Student: How does a binder hold a surface where greasy side chains lie among acids and lysines, so that covering one risks burying another? That is the problem at this site on the YhcH/YjgK/YiaL family protein from Anaerobacterium chartisolvens.

The target is: MDKIENAHLYYGMGERIAAGLKFLQQGNMAGMECGRYEIDGCEVYAVVSAYKSQIDEKALFEAHRNYIDIQYIAGGCERIGAAHIGLLKEAKEYDEANDFMLYEGTGDFFVAGQGTFAIFWPHDAHMPGMAEGKPQDVKKVVVKVRV

The starting minibinder, 70 residues long, is: RRRRRRRRREITEEEKEERISELEGYRQTAGFLIYYRLLPDGRREFYIFVRENGKWYLEWEEDEEERRRR

A model of the two together, with the target as the first chain:
């Protein structure tokens, strides 16, 4: 997890990760319309969303097999849970059409405020969109980077 | 071996909100929402709400044997 101002420190992780981070750095993510944006076809793309964070003790962790997530908070604030998939119990078999698996268990939560990004590899189960205090409006950009 | 069918249909924003109010386990991931209903035997029945081209779709799986018993 880091602030977007430091994204250049992560370019060395790979050309596709760098492309995703540069997309996030191009400014006004908070003002972008919700939807899907191609950066490099289906190899690197972004999804812009807006939603209200939730208090939900029954929420599950998710993981993806075919993509790395770069999750960026463009507006608002949320808590994101994280745990290695090996520490969790499967709650839903892999969904090939939508590239996700769901898990139950406990993890470590961190607060992601505006300008924060986090990178999740396929083994990093994550539980985003949780409220820090009261629910609030969140603007998020998720960059998907093909593994 | 159980046979399952994946179902999908377009829904309105109002129907999406109404259905979600009856479900558990909010999950937002890129472009879709995942919820579940807890069944009496402890299994979870999952519902996937997908946004495509400005429209909402509901995806779910049906157990063919359970459908026939109704």
């Amino acid at each position: 997890m880091d602030k977007i101002e430091n994204a250049h420190l992560y370019y060395g992780m790979g050309e596709r990760i760098a492309a995703g981070l540069k997309f996030l750095q191009q400014g006004n993510m908070a003002g972008m319309e919700c939807g899907r944006y191609e950066i490099d076809g289906c190899e690197v793309y972004a999804v812009v969303s807006a939603y209200k964070s939730q208090i939900d003790e029954k929420a599950l962790f998710e993981a993806h097999r075919n993509y790395i997530d770069i999750q960026y908070i463009a507006g608002g604030c949320e808590r994101i849970g994280a745990a290695h998939i090996g520490l969790l119990k499967e709650a839903k078999e892999y969904d090939e059409a939508n590239d996700f698996m769901l898990y139950e268990g406990t993890g470590d939560f961190f607060v992601a405020g505006q300008g924060t990004f986090a990178i999740f590899w396929p083994h990093d189960a994550h539980m985003p969109g949780m409220a820090e205090g009261k629910p609030q409006d969140v603007k998020k950009v998720v960059v998907k980077v093909r593994v | 071996r159980r046979r399952r069918r994946r179902r999908r249909r377009e829904i309105t924003e109002e129907e999406k909100e109404e259905r979600i109010s009856e479900l558990e386990g909010y999950r937002q991931t890129a472009g879709f929402l995942i919820y579940y209903r807890l069944l009496p035997d402890g299994r979870r029945e999952f519902y996937i709400f997908v946004r495509e081209n400005g429209k909402w779709y509901l995806e779910w799986e049906e157990d063919e044997e359970e459908r026939r018993r109704r």

Tutor: It needs nonpolar surface against nonpolar surface, and partners or water for the charges. Every structure and outcome we discuss is a model's prediction, untested by experiment. Each design is compared with the parent, the best so far. I label target residues as such; the others are the binder's.

Student: True or false: T29L/V50M weakens binding.

Tutor: False; predicted binding barely shifts, so the parent stays. T29 hydrogen-bonds to target E62, whereas leucine rests against target E62 and F100. M50 grazes target N98, where valine has no steady contact. R27 loses some packing but gains a hydrogen bond to the backbone of target P128. Gains and losses may cancel.

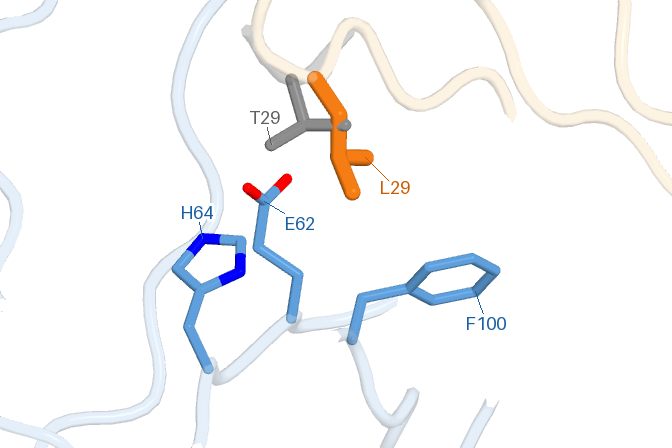
T29L beside target E62, H64 and F100, with the old side chain gray, the new one orange and target residues blue. These views use one predicted model apiece and draw its polar contacts as dashes; the description keeps to bonds found in a majority of the models.

Student: Suppose someone swaps in Q28R/I34F/I48A/E59S. Is that an upgrade?

Tutor: No, a large predicted downgrade, with no reliable binding arrangement to inspect. In the parent, Q28 lies against target Y51, both isoleucines touch target F100, and E59 hydrogen-bonds to target N98. Enlarging one isoleucine while shrinking the other may spoil the fit around that ring.

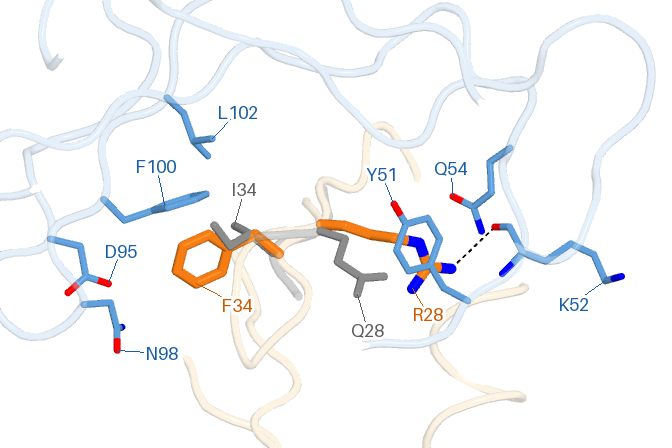
Q28R and I34F with target Y51, Q54, F100 and L102.

Student: If R27N/I34V/Y36R/L39K is the only difference from the parent, does binding remain the same?

Tutor: No, it is predicted to increase, and this becomes the parent. Like the tyrosine, R36 touches target L60 and hydrogen-bonds to the backbone of target K58, but its positive charge adds a salt bridge to target D56. N27 keeps the hydrogen bond to target L60's backbone while giving up arginine's packing and its bridge to target E62. V34 retains target F100 but loses target L102, and position 39 has no steady contact either way. The new bridge may help, though no mutation is isolated.

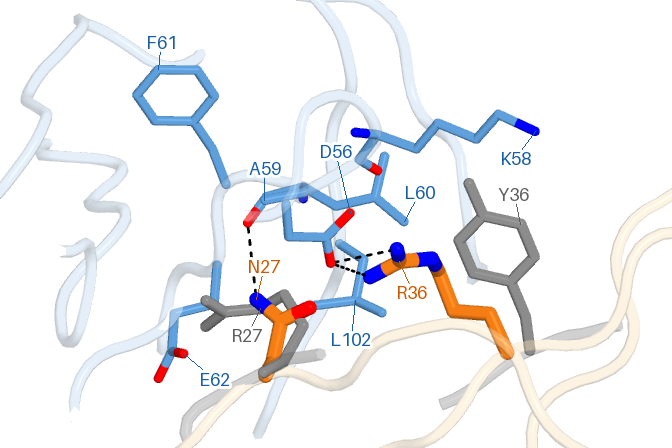
R27N and Y36R with target D56, K58, L60 and E62.

Student: Is A30R/F32W expected to keep, gain or lose binding?

Tutor: Likely to lose a great deal. A30 nestles against target V47 and V142, while arginine only brushes the former. W32 still meets target F100 but loses phenylalanine's contact with target N98. The binder shifts position, suggesting that the added bulk does not fit.

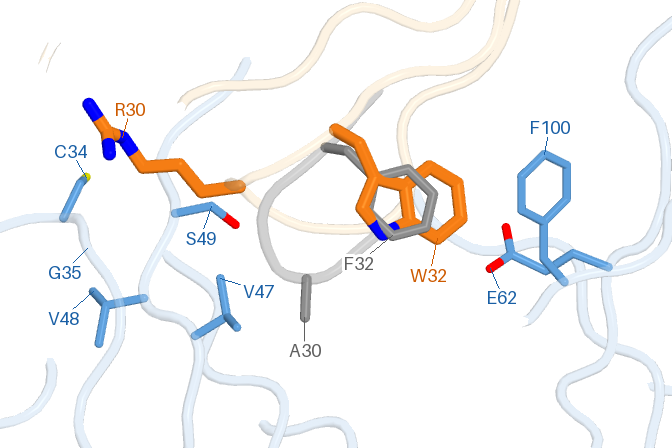
A30R/F32W near target V47, E62 and F100, with the old binder laid onto the new pose.

Student: Is the binder worse than the parent after E24Q/Y26L/F46Y/I48T?

Tutor: Yes, its modelled binding is far worse. Neutral Q24 loses the salt bridge to target K58. Y46 hydrogen-bonds to target A91's backbone but leaves target L60 and L102, and T48 leaves target F100. The binder shifts, with L26 meeting those two leucines instead of target Q54. That new packing apparently cannot repay the losses.

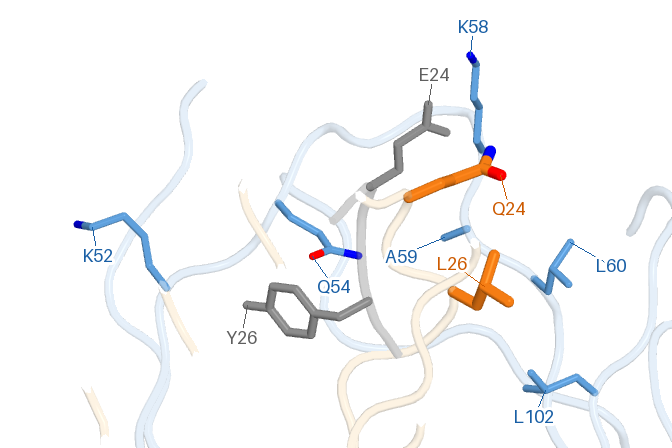
Y26L and E24Q with target Q54, K58, L60 and L102.

Student: Does F32M/R44K favour binding or disfavour it?

Tutor: It strongly disfavours it in the prediction. M32 still touches target N98 and F100, and K44 still pairs with target E104. However, positions 44 and 46 both lose target L60, A30 loses target V142, and R36 loses its bridge to target D56. The flat groups of phenylalanine and arginine may supply a fit that similar greasiness and charge cannot.

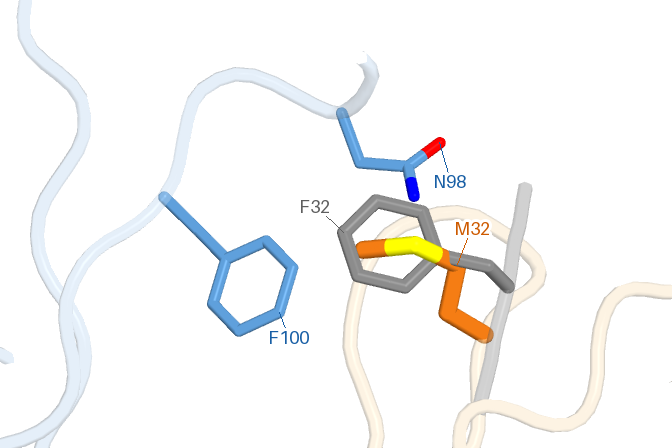
F32M beside target N98 and F100.

Student: True or false: A30I/F32Y/V34L/R36Q makes a weaker binder.

Tutor: True, it is predicted to be much weaker. Q36 keeps the hydrogen bond to target K58's backbone but loses target D56 and L60. Y32 keeps phenylalanine's partners, while I30 additionally reaches target K144 and L34 reaches target L102. More contact need not mean better fit: the lost salt bridge, crowding or the cost of burying a hydroxyl could outweigh it.

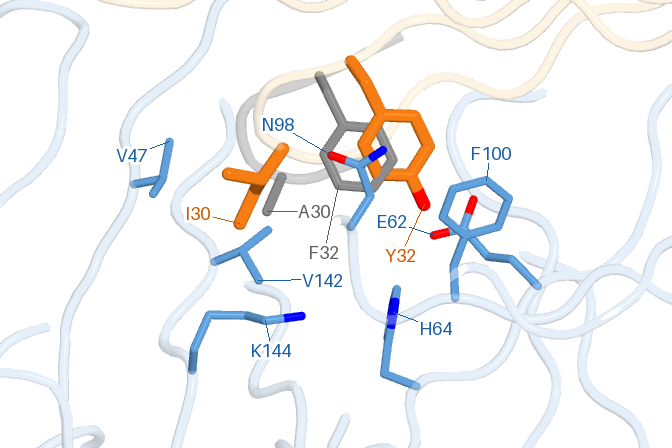
A30I and F32Y with target V47, N98, F100, V142 and K144.

Student: Suppose Y26P/T29L goes in. Is that an upgrade?

Tutor: Yes, a predicted upgrade, and both mutations carry forward. P26 gives up tyrosine's packing against target Q54 but keeps the backbone hydrogen bond to it; proline may stiffen this loop in a useful shape. L29 trades the hydrogen bond to target E62 for nonpolar contact with target F100, while still touching the glutamate. T29L also appears in an earlier neutral design, so the credit is uncertain.

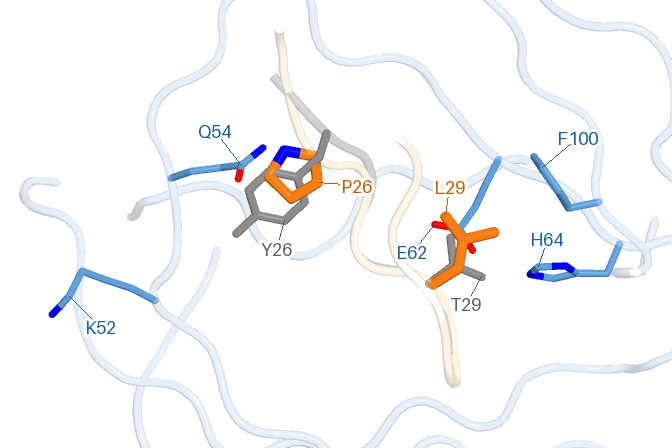
T29L and Y26P with target Q54, E62 and F100.

Student: With F32W/R44D as the only difference, does binding remain the same?

Tutor: No, it is expected to fall sharply, and no dependable complex emerges. The parent's R44 pairs with target E104, so aspartate would probably face repulsion there. Tryptophan may also be too large where F32 meets target N98 and F100.

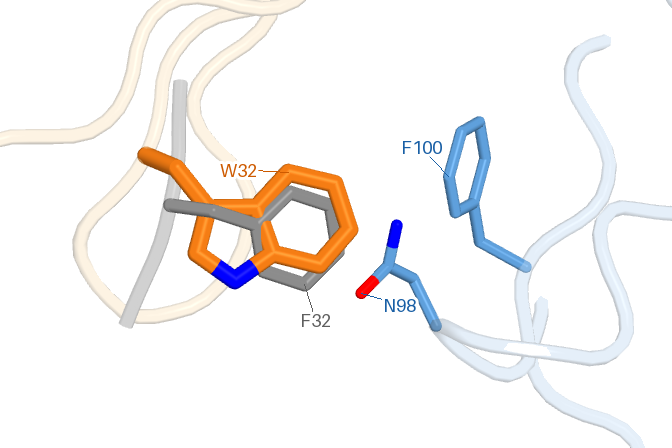
F32W beside target N98 and F100.

Student: Should Q28L keep, gain or lose binding?

Tutor: Likely to keep it, so the parent retains Q28. Both side chains lie against target Y51, and leucine also touches target Q54 without evident benefit. The glutamine's amide seems dispensable here.

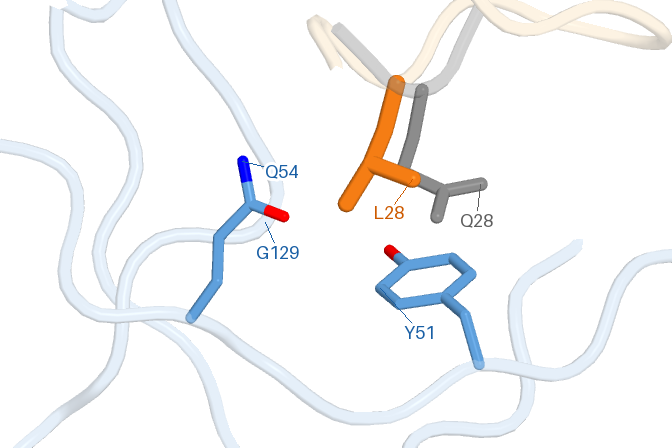
Q28L with target Y51, Q54 and G129.

Student: Is the binder worse after G25D?

Tutor: Yes, far worse by prediction, with no trustworthy placement on the target. G25 sits in a loop and only skims target Q54 and D56, so lost contacts explain little. Glycine may permit a backbone turn that aspartate strains, or there may be no room for a charged side chain.

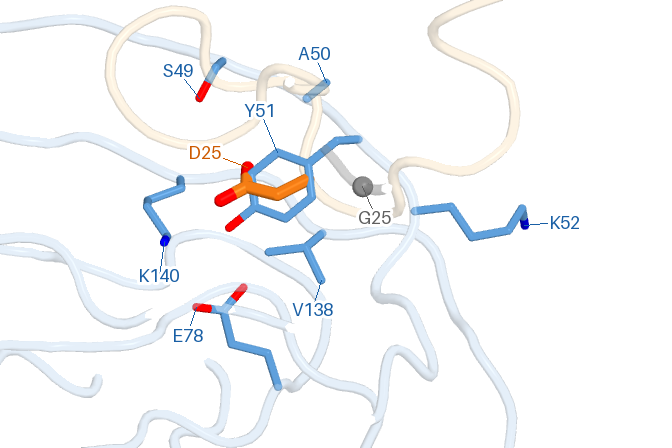
G25D near target S49, Y51 and K52, with the variant laid onto the parent's pose.

Student: Does R2M/V34T/I48H/E59W favour binding or disfavour it?

Tutor: It heavily disfavours computed binding. Position 2 has no steady contact before or after. T34 only grazes target F100, where valine sits snugly, and H48 meets that ring with a more polar side chain. W59 lies against target N98 without glutamate's hydrogen bond. A less greasy surround for target F100 is a plausible cause.

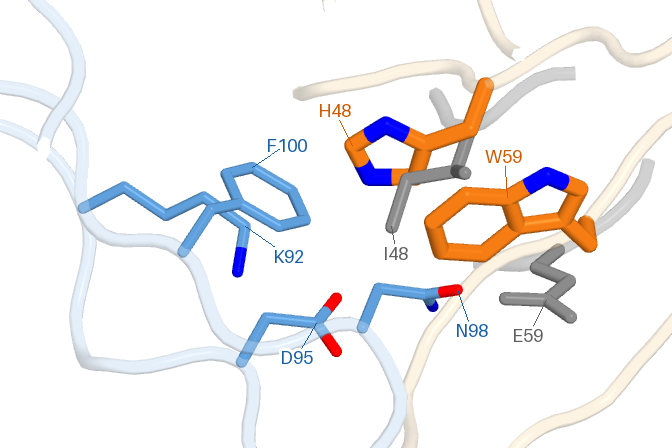
I48H and E59W with target D95, N98 and F100.

Student: True or false: I48Q alone weakens binding.

Tutor: True, and the predicted loss is large. Isoleucine presses against target F100, whereas glutamine merely brushes target D95 and N98. E59 also loses its hydrogen bond to target N98. As a single mutation, this argues directly for a nonpolar side chain at this strand position.

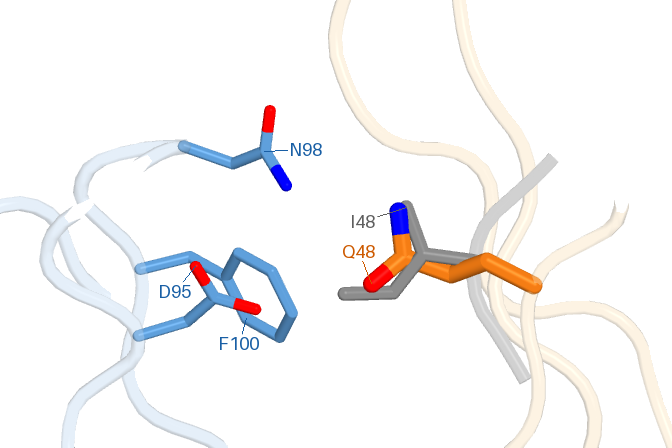
I48Q beside target D95, N98 and F100.

Student: Suppose someone introduces R6N/L29I/F32H/R44L. Is that an upgrade?

Tutor: No, a predicted downgrade. N6 replaces a salt bridge to target D95 with a hydrogen bond, and L44 cannot form one with target E104. H32 hydrogen-bonds to target N98 but leaves target F100, while I29 keeps leucine's partners. E24's bridge and A30's packing also vanish, so the cost is probably shared.

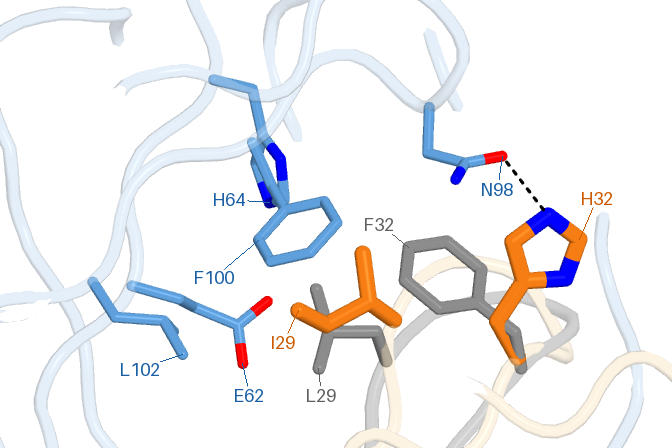
L29I and F32H with target E62, N98 and F100.

Student: If V50M is the only difference from the parent, does binding remain the same?

Tutor: No, it is expected to increase, and this becomes the parent. The longer methionine just reaches target N98, where valine has no steady contact. E59 also replaces E61 as the acid close to target D95. These small changes do not really explain the gain. V50M is neutral alongside T29L in the starting binder, so its value may depend on its surroundings.

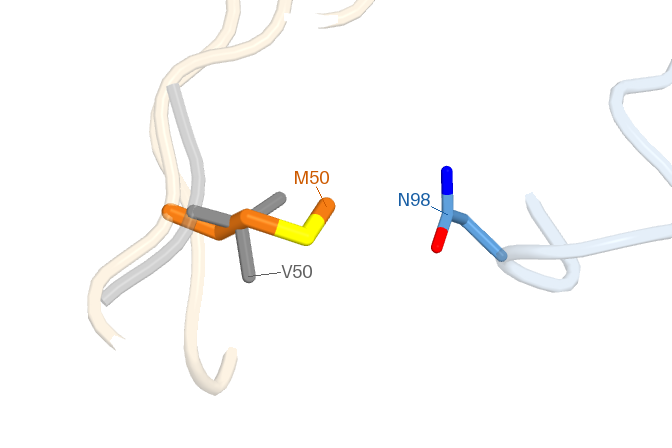
V50M beside target N98.

Student: Is E24R/F32V/R36K/E59V expected to keep, gain or lose binding?

Tutor: Likely to lose much of it, with no credible bound structure. Judging from the parent, R24 would put a positive charge beside target K58, V32 may fall short of target F100, and V59 cannot make the hydrogen bond to target N98. K36 keeps its charge but perhaps not arginine's reach to target D56.

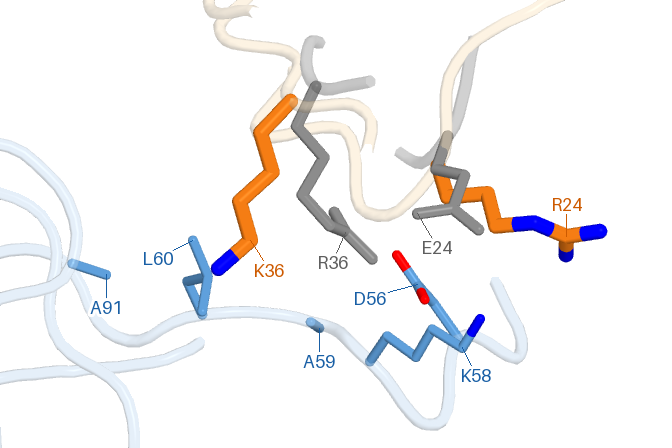
R36K and E24R near target D56, K58 and L60, with the variant laid onto the parent's pose.

Student: Which design is best overall?

Tutor: The one carrying Y26P/R27N/T29L/I34V/Y36R/L39K/V50M, predicted to bind far better than the start, with a confidently modelled interface.

Its sequence is: RRRRRRRRREITEEEKEERISELEGPNQLAGFLVYRRLKPDGRREFYIFMRENGKWYLEWEEDEEERRRR

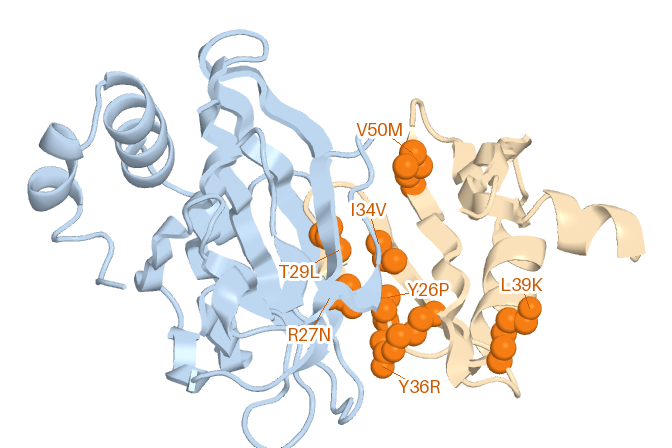
The whole final complex, with the target pale blue, the binder pale orange and side chains that differ from the start as orange spheres.

Student: What does this target want from a binder?

Tutor: The predictions favour a nonpolar centre. L29, F32, V34 and I48 surround target F100, F46 covers target L60 and L102, and small A30 fits against target V47 and V142. The case for I48 is clearest; every design replacing F32 also fares worse, though always with other mutations present.

Around that centre they favour complementary charges: R36 for target D56, R44 for target E104, E24 for target K58, and R4 and R6 for target E93 and D95. N27 and R36 also hydrogen-bond to the target's backbone. Glycine followed by proline suits the loop at 25 and 26, position 28 accepts glutamine or leucine, and methionine is preferred at 50 in this background.

They argue against polar side chains at 48 and aspartate at 25 and, less directly, against extra bulk at 30 and 32 or giving up the arginines at 36 and 44.